# Mutating a minibinder against the cobalt import protein CbiO

The target is CbiO from Bacillota, the ATP-binding subunit of a cobalt importer. The site considered here spans several helices, a strand and neighboring loops, and mixes aromatic side chains with polar groups and exposed backbone.

Target sequence, which may represent one domain of the protein: MIRLENVCFAYEKEIALRYVDFHINRGDSIVIQGPNGCGKSTLIKLLNGIIFPSEGKYFYQGHEINEKALKNSQFAKWFHQQMGYVFQNADAQLFCGSVEEEIAFGPVQMGLSEAEIKKRTEDCLHLFGLEKLRDRPPYHLSGGEKRKVSLACILSLNPEVLILDEPLAGLDEKTQDMLVDFLQSFHKAGKTLITITHNRQLAETIGTRFACMNEEHELKMLS

Starting binder, 64 residues long: RSFLDQLPVFETGFQFYLLHEILAFHLHDLPMSPDGDPEANRRRVEEEKEEFRRIMRDFKRRNQ

Co-folded model of the target and the binder:
């Protein structure tokens, strides 16, 4: 499903990824670990098509992902619909005037039919128990409610891959349990997970494959 | 001076989706104050979001 072949990336003269080889099959749940500053956030941006390799190649479902390929509007829409990112801070993602508008934003911008937008928005409101909050502005929400809305926004596009960076950090126990249950359900549906975490319990609960980034900005598959 | 002022003009719904995704990554990367001033960080985040909302409103107005 995902393949990186000798991928390099540098911010000017600061190397962030060094000859990274990475391979994920559809339905894998990989946990990636490594010290701070090893290139994990750069890897996430690259996988989401926000930045592109300076050397090497990135393939998603056999398609090379590069800046030229994502200039094709139909291909870019398909690719960005495939990939969901769960931000550690939900506030980075939430900007609309209401929960309903927030969940509908992706489907609206992707040009789905009015009927499909309504269906997906209602399904997501129901799935996350957000029906009574649908008119609520995001800034009125609790941290746990913001997390539910952020997940609903991502799920409204029905992605094939979720990428998460320290997803339990800063969350209360109830919200952590909800997120773990969501991740397990998403994976059980045959979807693919990429999780960056040092939390051993989470890694053991959801991980089927493991990798580690090191201080040399390399990635090593452990299993 | 907004991060969004540095980006190209976007004219389609998908381009606004992509702009939002880029903005979310940018806002997520904003450094926390070393002195732990979360209100300053929240204010910066909200200022950038309001600029994005303004750009969206202008786009909708132009396409009416």
């Amino acid at each position: 499903m995902i393949r990186l072949e000798n991928v390099c990336f540098a911010y000017e003269k600061e190397i962030a990824l060094r000859y990274v080889d990475f391979h994920i099959n559809r339905g894998d749940s990989i946990v990636i670990q490594g010290p701070n500053g090893c290139g994990k956030s750069t890897l996430i941006k690259l996988l989401n098509g926000i930045i592109f390799p300076s050397e090497g190649k990135y393939f998603y479902q056999g398609h090379e992902i590069n800046e030229k390929a994502l200039k094709n509007s139909q291909f870019a829409k398909w690719f960005h619909q495939q990939m969901g990112y769960v931000f550690q801070n939900a506030d980075a993602q939430l900007f609309c005037g209401s929960v309903e508008e927030e969940i509908a934003f992706g489907p609206v911008q992707m040009g789905l039919s009015e009927a499909e937008i309504k269906k997906r928005t209602e399904d997501c409101l129901h799935l996350f128990g957000l029906e009574k909050l649908r008119d609520r502005p995001p800034y009125h929400l609790s941290g746990g409610e913001k997390r539910k809305v952020s997940l609903a926004c991502i799920l409204s596009l029905n992605p094939e891959v979720l990428i998460l960076d320290e997803p339990l950090a800063g969350l209360d126990e109830k919200t952590q349990d909800m997120l773990v249950d969501f991740l397990q359900s998403f994976h059980k549906a045959g979807k693919t997970l990429i999780t960056i975490t040092h939390n051993r319990q989470l890694a053991e609960t959801i991980g089927t494959r493991f990798a580690c980034m090191n201080e040399e900005h390399e990635l090593k598959m452990l299993s | 001076r907004s991060f969004l002022d540095q980006l190209p003009v976007f004219e389609t719904g998908f381009q606004f989706y992509l702009l939002h995704e880029i903005l979310a990554f940018h806002l997520h990367d904003l450094p926390m104050s070393p002195d732990g001033d979360p209100e300053a960080n929240r204010r910066r985040v909200e200022e950038e979001k309001e600029e994005f909302r303004r750009i969206m409103r202008d786009f909708k107005r132009r396409n009416q």

The binder meets the target with two helices. Helix 1 runs from target A76, H80 and M110 toward K45 and F87, while helix 2 lies against target F95 and F105. All structures and outcomes here are predictions, and none comes from a measurement. Each round mutates the binder in the best design so far, and a mutation is carried forward only if the variant ranks better.

## Round 1: K49→I

The mutation K49→I, in helix 2, is predicted to destabilize the complex. The lysine hydrogen-bonds to the backbone of target D91 and L94 and rests against F95. Isoleucine has no side-chain donor, so it probably deprives the helix of an anchor, although the variant cannot be placed reliably on the target. The binder keeps K49.

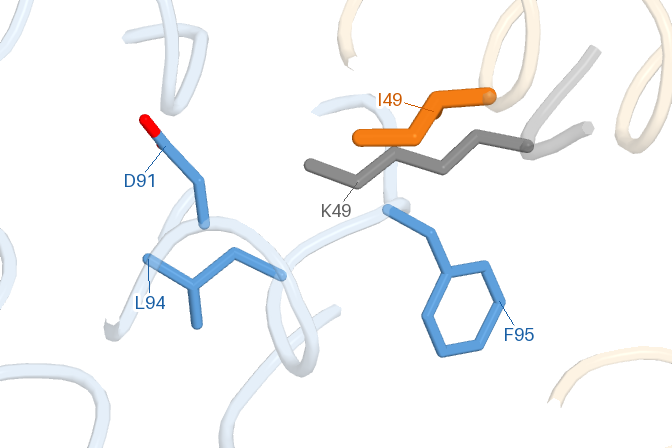
K49→I beside target D91, L94 and F95, with the variant laid onto the earlier pose, the old side chain in gray, the new one in orange and target residues in blue. These views use one predicted model apiece and draw its polar contacts as dashes; the description keeps to bonds found in a majority of the models.

## Round 2: Y17→N

With Y17→N in helix 1, the design ranks worse. The tyrosine covers a largely nonpolar patch formed by target F105, G106, Q109, M110 and L157. The variant's binding geometry is uncertain, but asparagine is plausibly too short and polar to cover that surface. Tyrosine stays.

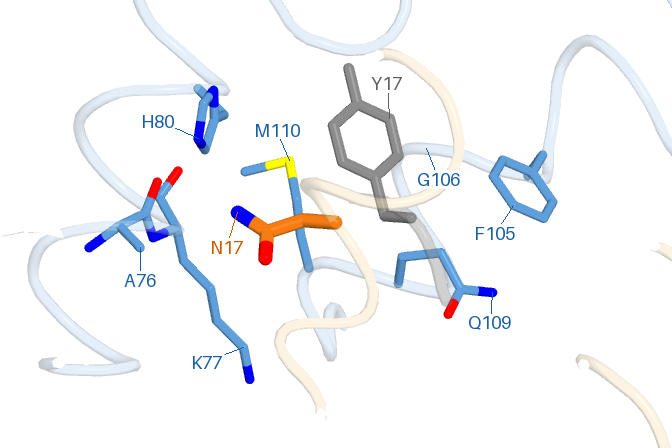
Y17→N with nearby target residues, including F105, G106, Q109 and M110.

## Round 3: F25→V and H28→Y

Together, F25→V and H28→Y in helix 1 give a variant that is inferior by the score. Binder F25 sits among target I44, K45, N48, I50, Y85 and F87, while binder H28 touches target F87 and Q88. Valine could leave a cavity, and tyrosine could crowd the target loop. With simultaneous changes and no dependable model of the bound variant, this round cannot tell these explanations apart. Neither mutation is kept.

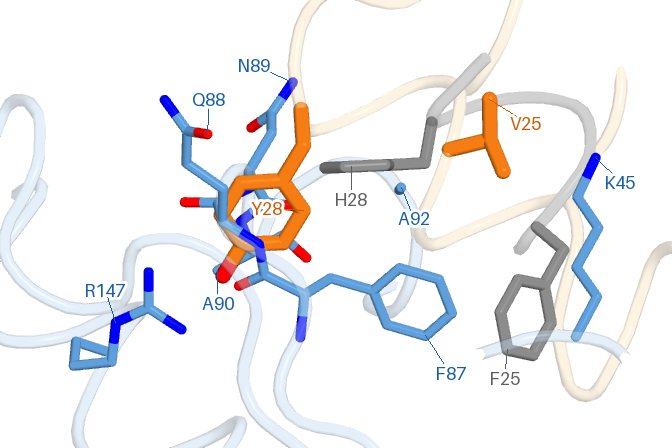
F25→V and H28→Y laid onto the earlier pose, near target K45, F87, Q88 and N89.

## Round 4: M56→Y

Predicted affinity increases greatly with M56→Y in helix 2. Methionine lies against target F95 and F105. Tyrosine preserves both contacts and adds a hydrogen bond to target Q109, although binder F52 loses touch with target F105. A ring tipped with a hydroxyl appears well suited to an aromatic patch with a polar rim. The mutation is carried forward.

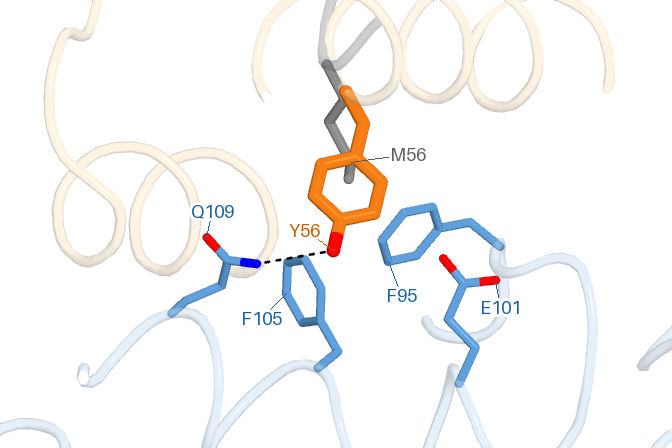
M56→Y with target F95, E101, F105 and Q109.

## Round 5: P31→L

P31→L, near the end of helix 1, is predicted to stabilize the complex substantially. Proline makes no lasting contact with the target, whereas leucine reaches target N89, D91 and A92. Its neighbors also engage: binder H28 gains hydrogen bonds to the backbone of target Q88 and N89, and binder M32 meets target Q88.

Proline lacks the amide hydrogen that a helix uses, so replacing it may let this turn settle against the target as well as adding nonpolar surface. The best design so far now carries L31 and Y56.

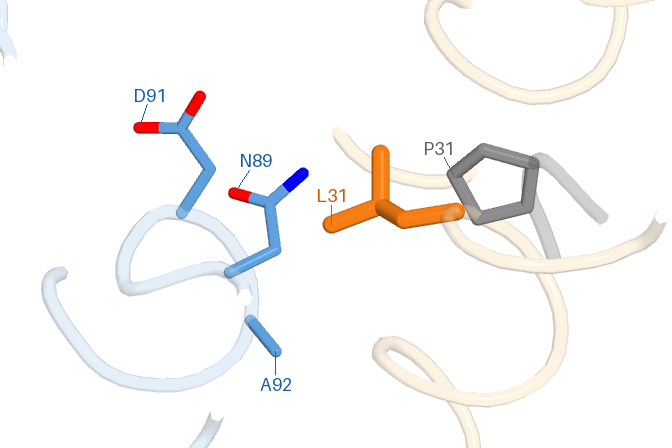
P31→L with target N89, D91 and A92.

## Round 6: A24→K

The helix 1 variant A24→K is expected to be a weaker binder. Lysine retains alanine's contact with target F87 and also reaches Q93. However, binder H20 loses target Q93, and binder E21 loses both its contact with target I50 and its hydrogen bond to H80. The long side chain seems to fit only at its neighbors' expense, and alanine is retained.

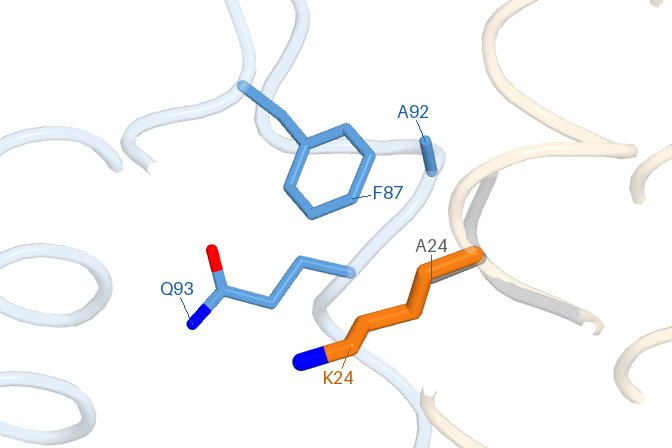
A24→K with target F87, A92 and Q93.

## Round 7: H28→E

H28→E in helix 1 leaves predicted affinity about the same. Histidine now touches target F87, N89 and A92 and hydrogen-bonds to the backbone of Q88 and N89. Glutamate keeps bonds to that backbone, lies against target F87 and Q88, and adds a hydrogen bond to Y85. The cost of partly burying a charge may offset the added bond. Histidine stays.

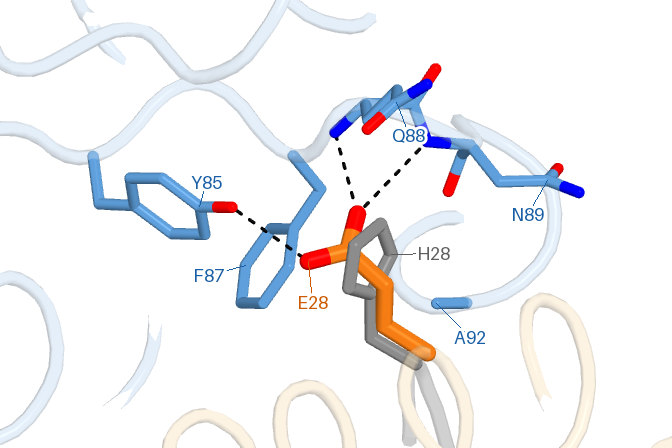
H28→E with target Y85, F87, Q88, N89 and A92.

## Round 8: F59→T

The design ranks worse with F59→T in helix 2. Phenylalanine only grazes target Q109, and threonine makes no persistent contact. Other losses occur nearby: binder Y56 leaves target F95, and binder K60 loses a salt bridge with target E101. The ring may therefore help to position its neighbors, and β-branched threonine is also less favorable in a helix. The binder keeps F59.

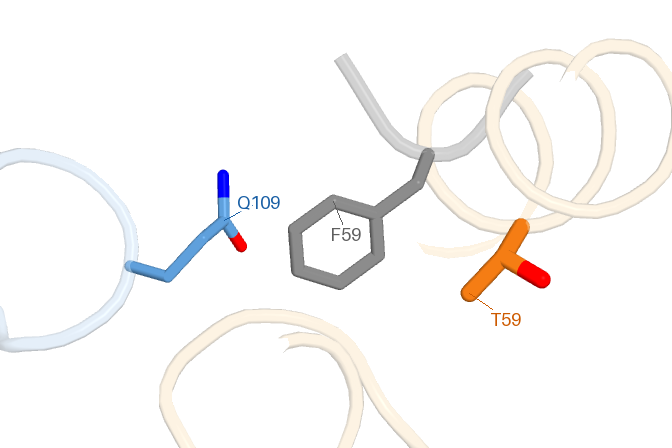
F59→T beside target Q109.

## Round 9: Y17→L

Predicted affinity decreases with Y17→L in helix 1. Of the target patch that tyrosine covers, leucine touches only Q109. Binder F14 also loses target H80 and M110, along with its backbone hydrogen bond to Q109. New contacts from binder A24 to target Q93 and from binder F52 to target F105 apparently do not compensate. Taken with round 2, this suggests that the position needs the reach of a large ring, and tyrosine remains.

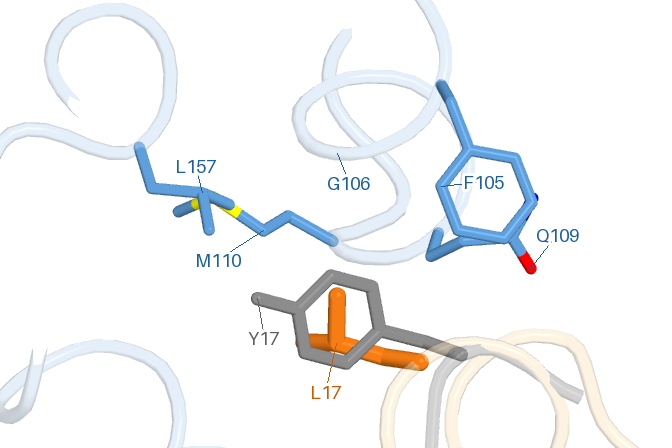
Y17→L with target F105, G106, Q109, M110 and L157.

## Round 10: Y56→T and F59→I

The helix 2 pair Y56→T and F59→I is predicted to destabilize the complex. Threonine just brushes target F95, giving up tyrosine's contact with F105 and hydrogen bond to Q109. Isoleucine makes no sustained contact with the target. Elsewhere, binder F16 gains target Q109 and binder F52 regains target F105. Rounds 4 and 8 suggest that losing either ring could hurt, so the effect cannot be assigned to one mutation. Both are discarded.

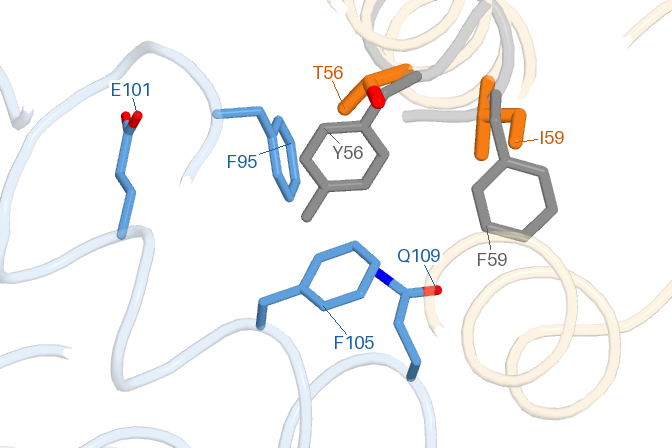
Y56→T and F59→I with target F95, E101, F105 and Q109.

## Round 11: F16→D

F16→D, in helix 1, is far inferior by the score. Phenylalanine rests on target F105, whereas aspartate makes only a glancing contact with target K77. Binder F14 leaves target A76, K77 and H80 for F105, while binder L23 and A24 pick up target F95 and Q93, respectively. This pattern suggests that the helix shifts, perhaps because a carboxylate is costly to bury against an aromatic surface. The mutation is not kept.

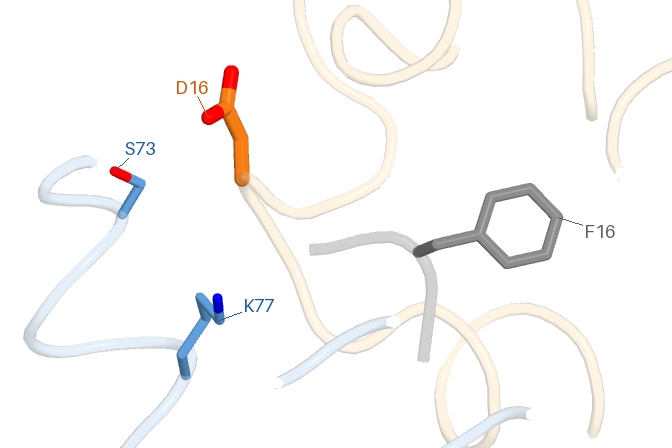
F16→D near target S73 and K77, with the old binder laid onto the new pose.

## Round 12: H28→M

With H28→M, the variant ranks about level with the best design so far. Methionine lies against target F87, Q88, N89 and A92 but lacks histidine's hydrogen bonds to the loop backbone. Packing by a flexible side chain seems able to stand in for those bonds. The design is unchanged.

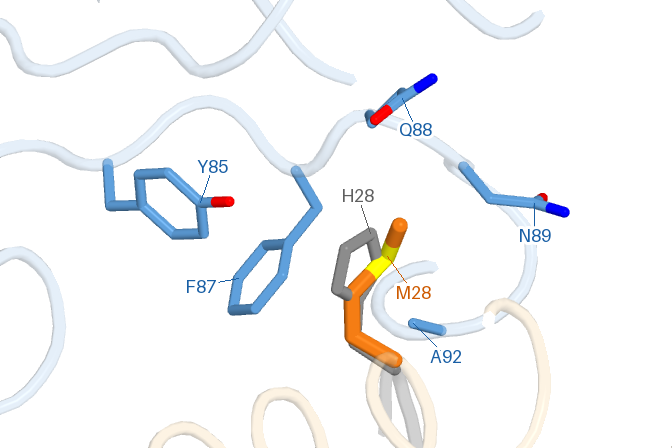
H28→M with target Y85, F87, Q88, N89 and A92.

## Round 13: D29→Y

A weaker binder is expected from D29→Y in helix 1. Aspartate forms a salt bridge with target K45. Tyrosine touches target S41 and K45 but cannot pair with the charge, and the adjacent binder H28 loses its hydrogen bonds to the target loop and its packing against N89. Both lost charge and added bulk may contribute, and aspartate is retained.

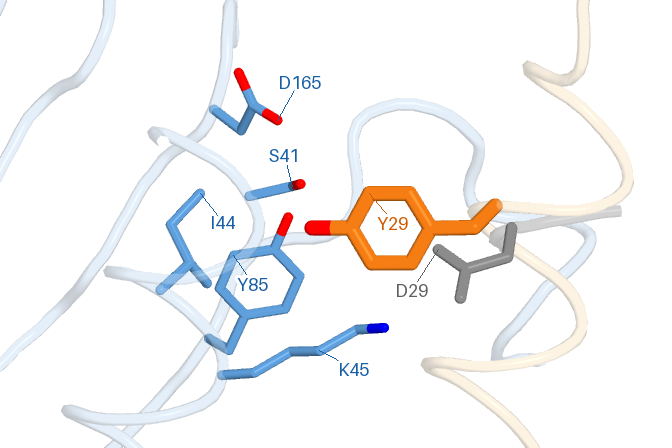
D29→Y with target S41, I44, K45, Y85 and D165.

## Round 14: F10→P

F10→P, in the loop before helix 1, is superior by the score. Neither side chain makes a consistent contact with the target, so the contacts do not explain the gain. One possibility is that proline stiffens the loop leading into the helix. P10 joins L31 and Y56 in the best design so far.

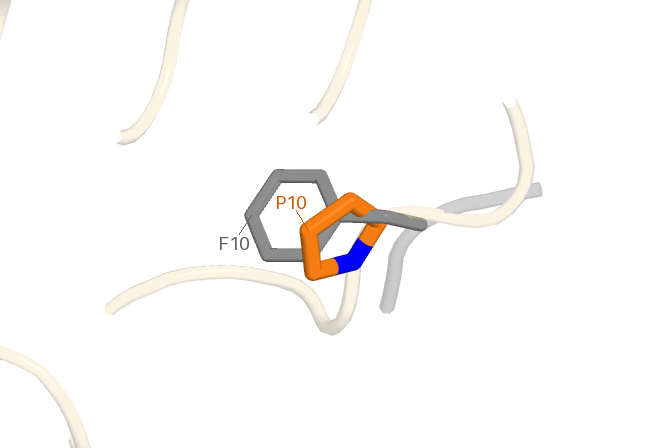
F10→P, with no target residue close enough to be drawn.

## Round 15: H28→Y

On its own, H28→Y is predicted to leave the stability of the complex essentially unchanged. Like methionine, tyrosine contacts target F87, Q88, N89 and A92 without histidine's hydrogen bonds, and here binder M32 loses target Q88. This tolerance points to F25→V as the likelier cause of the decline in round 3, although the surrounding design has changed since then. Histidine is kept.

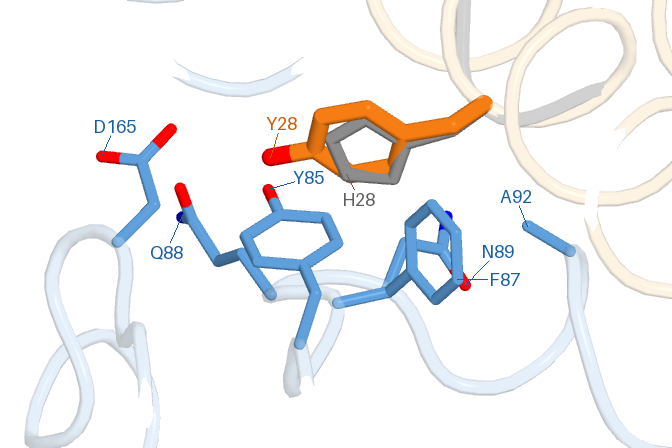
H28→Y with target Y85, F87, Q88, N89 and A92.

## Round 16: F52→A

Predicted affinity holds roughly steady with F52→A in helix 2. Alanine still touches target F95, as phenylalanine does, and binder F16 now reaches that residue too. The large ring seems dispensable, perhaps because other binder side chains cover the same surface. The mutation is not adopted.

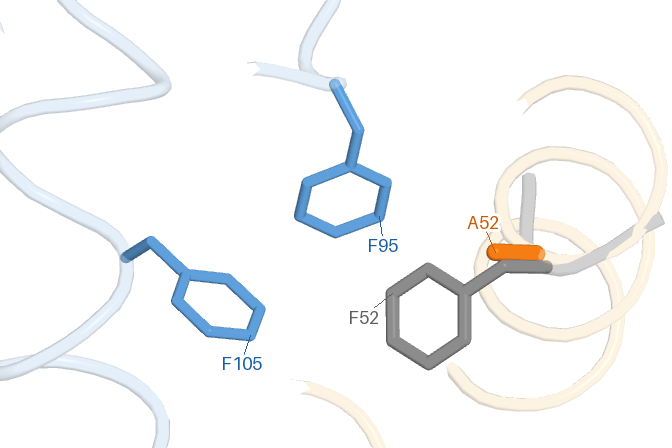
F52→A with target F95 and F105.

## Round 17: L31→I

L31→I in helix 1 is about equal by the score. Both isomers contact target N89, D91 and A92, which suggests that this loop accepts an aliphatic side chain of this size with either branching pattern. Leucine stays.

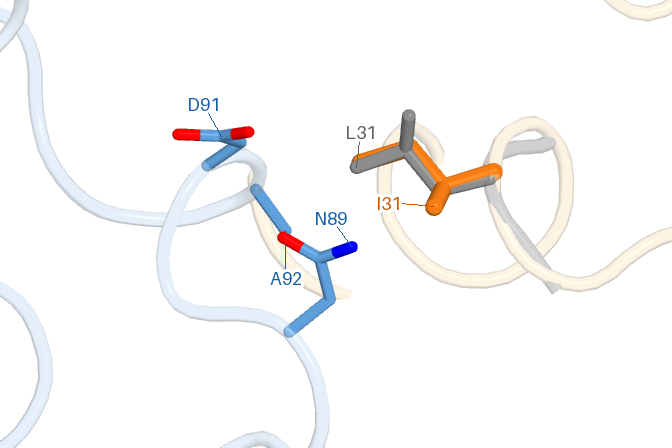
L31→I with target N89, D91 and A92.

## Round 18: F16→L and F52→L

Combining F16→L in helix 1 with F52→L in helix 2 gives a design that ranks better. Binder L16 keeps target F105 and adds Q109, while binder L52 keeps target F95. Nearby, binder Y17 loses target Q109, and the hydrogen bond from binder Y56 moves from target Q109 to E101. The smaller nonpolar side chains may let both helices fit this patch more comfortably, but neither mutation is tested alone. Both are carried forward.

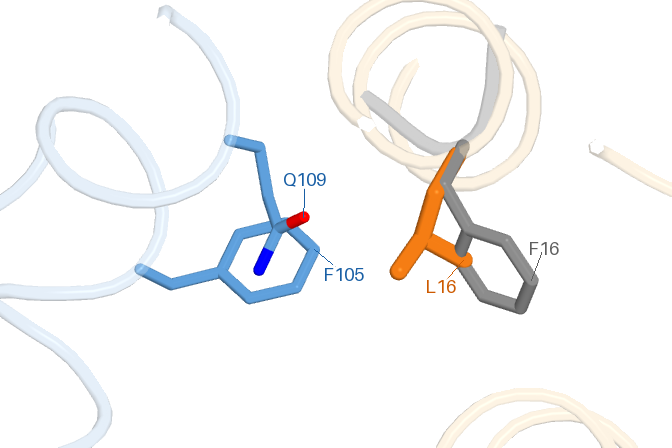
F16→L with target F105 and Q109.

## The resulting design

The best design overall carries F10→P, F16→L, P31→L, F52→L and M56→Y. It ranks far better than the start, and its interface is predicted with confidence.

Its sequence: RSFLDQLPVPETGFQLYLLHEILAFHLHDLLMSPDGDPEANRRRVEEEKEELRRIYRDFKRRNQ

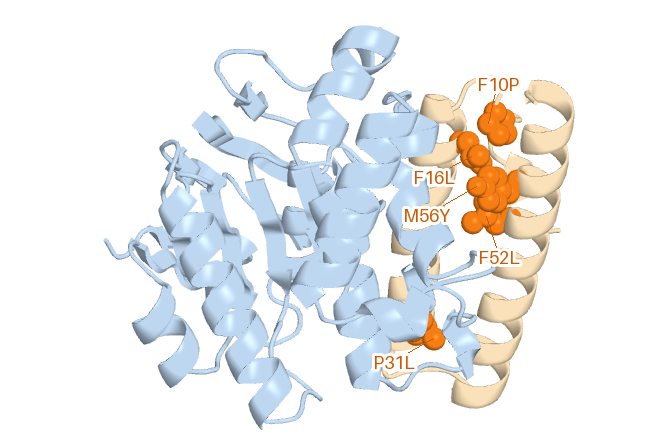
The whole complex, with the target in pale blue, the binder in pale orange and the side chains that differ from the start as orange spheres.

## What this target wants from a binder

Around target F95, F105 and M110, the predictions favor nonpolar coverage with polar groups at the edges. They prefer tyrosine at binder position 17 to asparagine or leucine, and tyrosine at position 56, where it combines ring packing with a hydrogen bond. Binder position 16 suits a hydrophobic residue, and leucine there does well together with leucine at 52. Binder F59 appears to support this region indirectly. Binder F14, H20 and E21 also make modeled contacts and hydrogen bonds, but their preferences are untested.

Toward target F87 and the loop that follows it, the predictions favor a small residue at binder position 24, probably a large aromatic at 25, and leucine or isoleucine at 31. Binder position 28 is permissive, accepting histidine, glutamate, methionine or tyrosine. Away from the interface, proline is preferred to phenylalanine at binder position 10.

The predictions also favor keeping the polar anchors: binder D29 against target K45, and binder K49 against the backbone of target D91 and L94. They argue against exchanging these for bulky uncharged residues, shrinking the binder's rings at 17, 56 or 59, placing lysine at 24 or proline at 31, and especially against introducing aspartate at 16.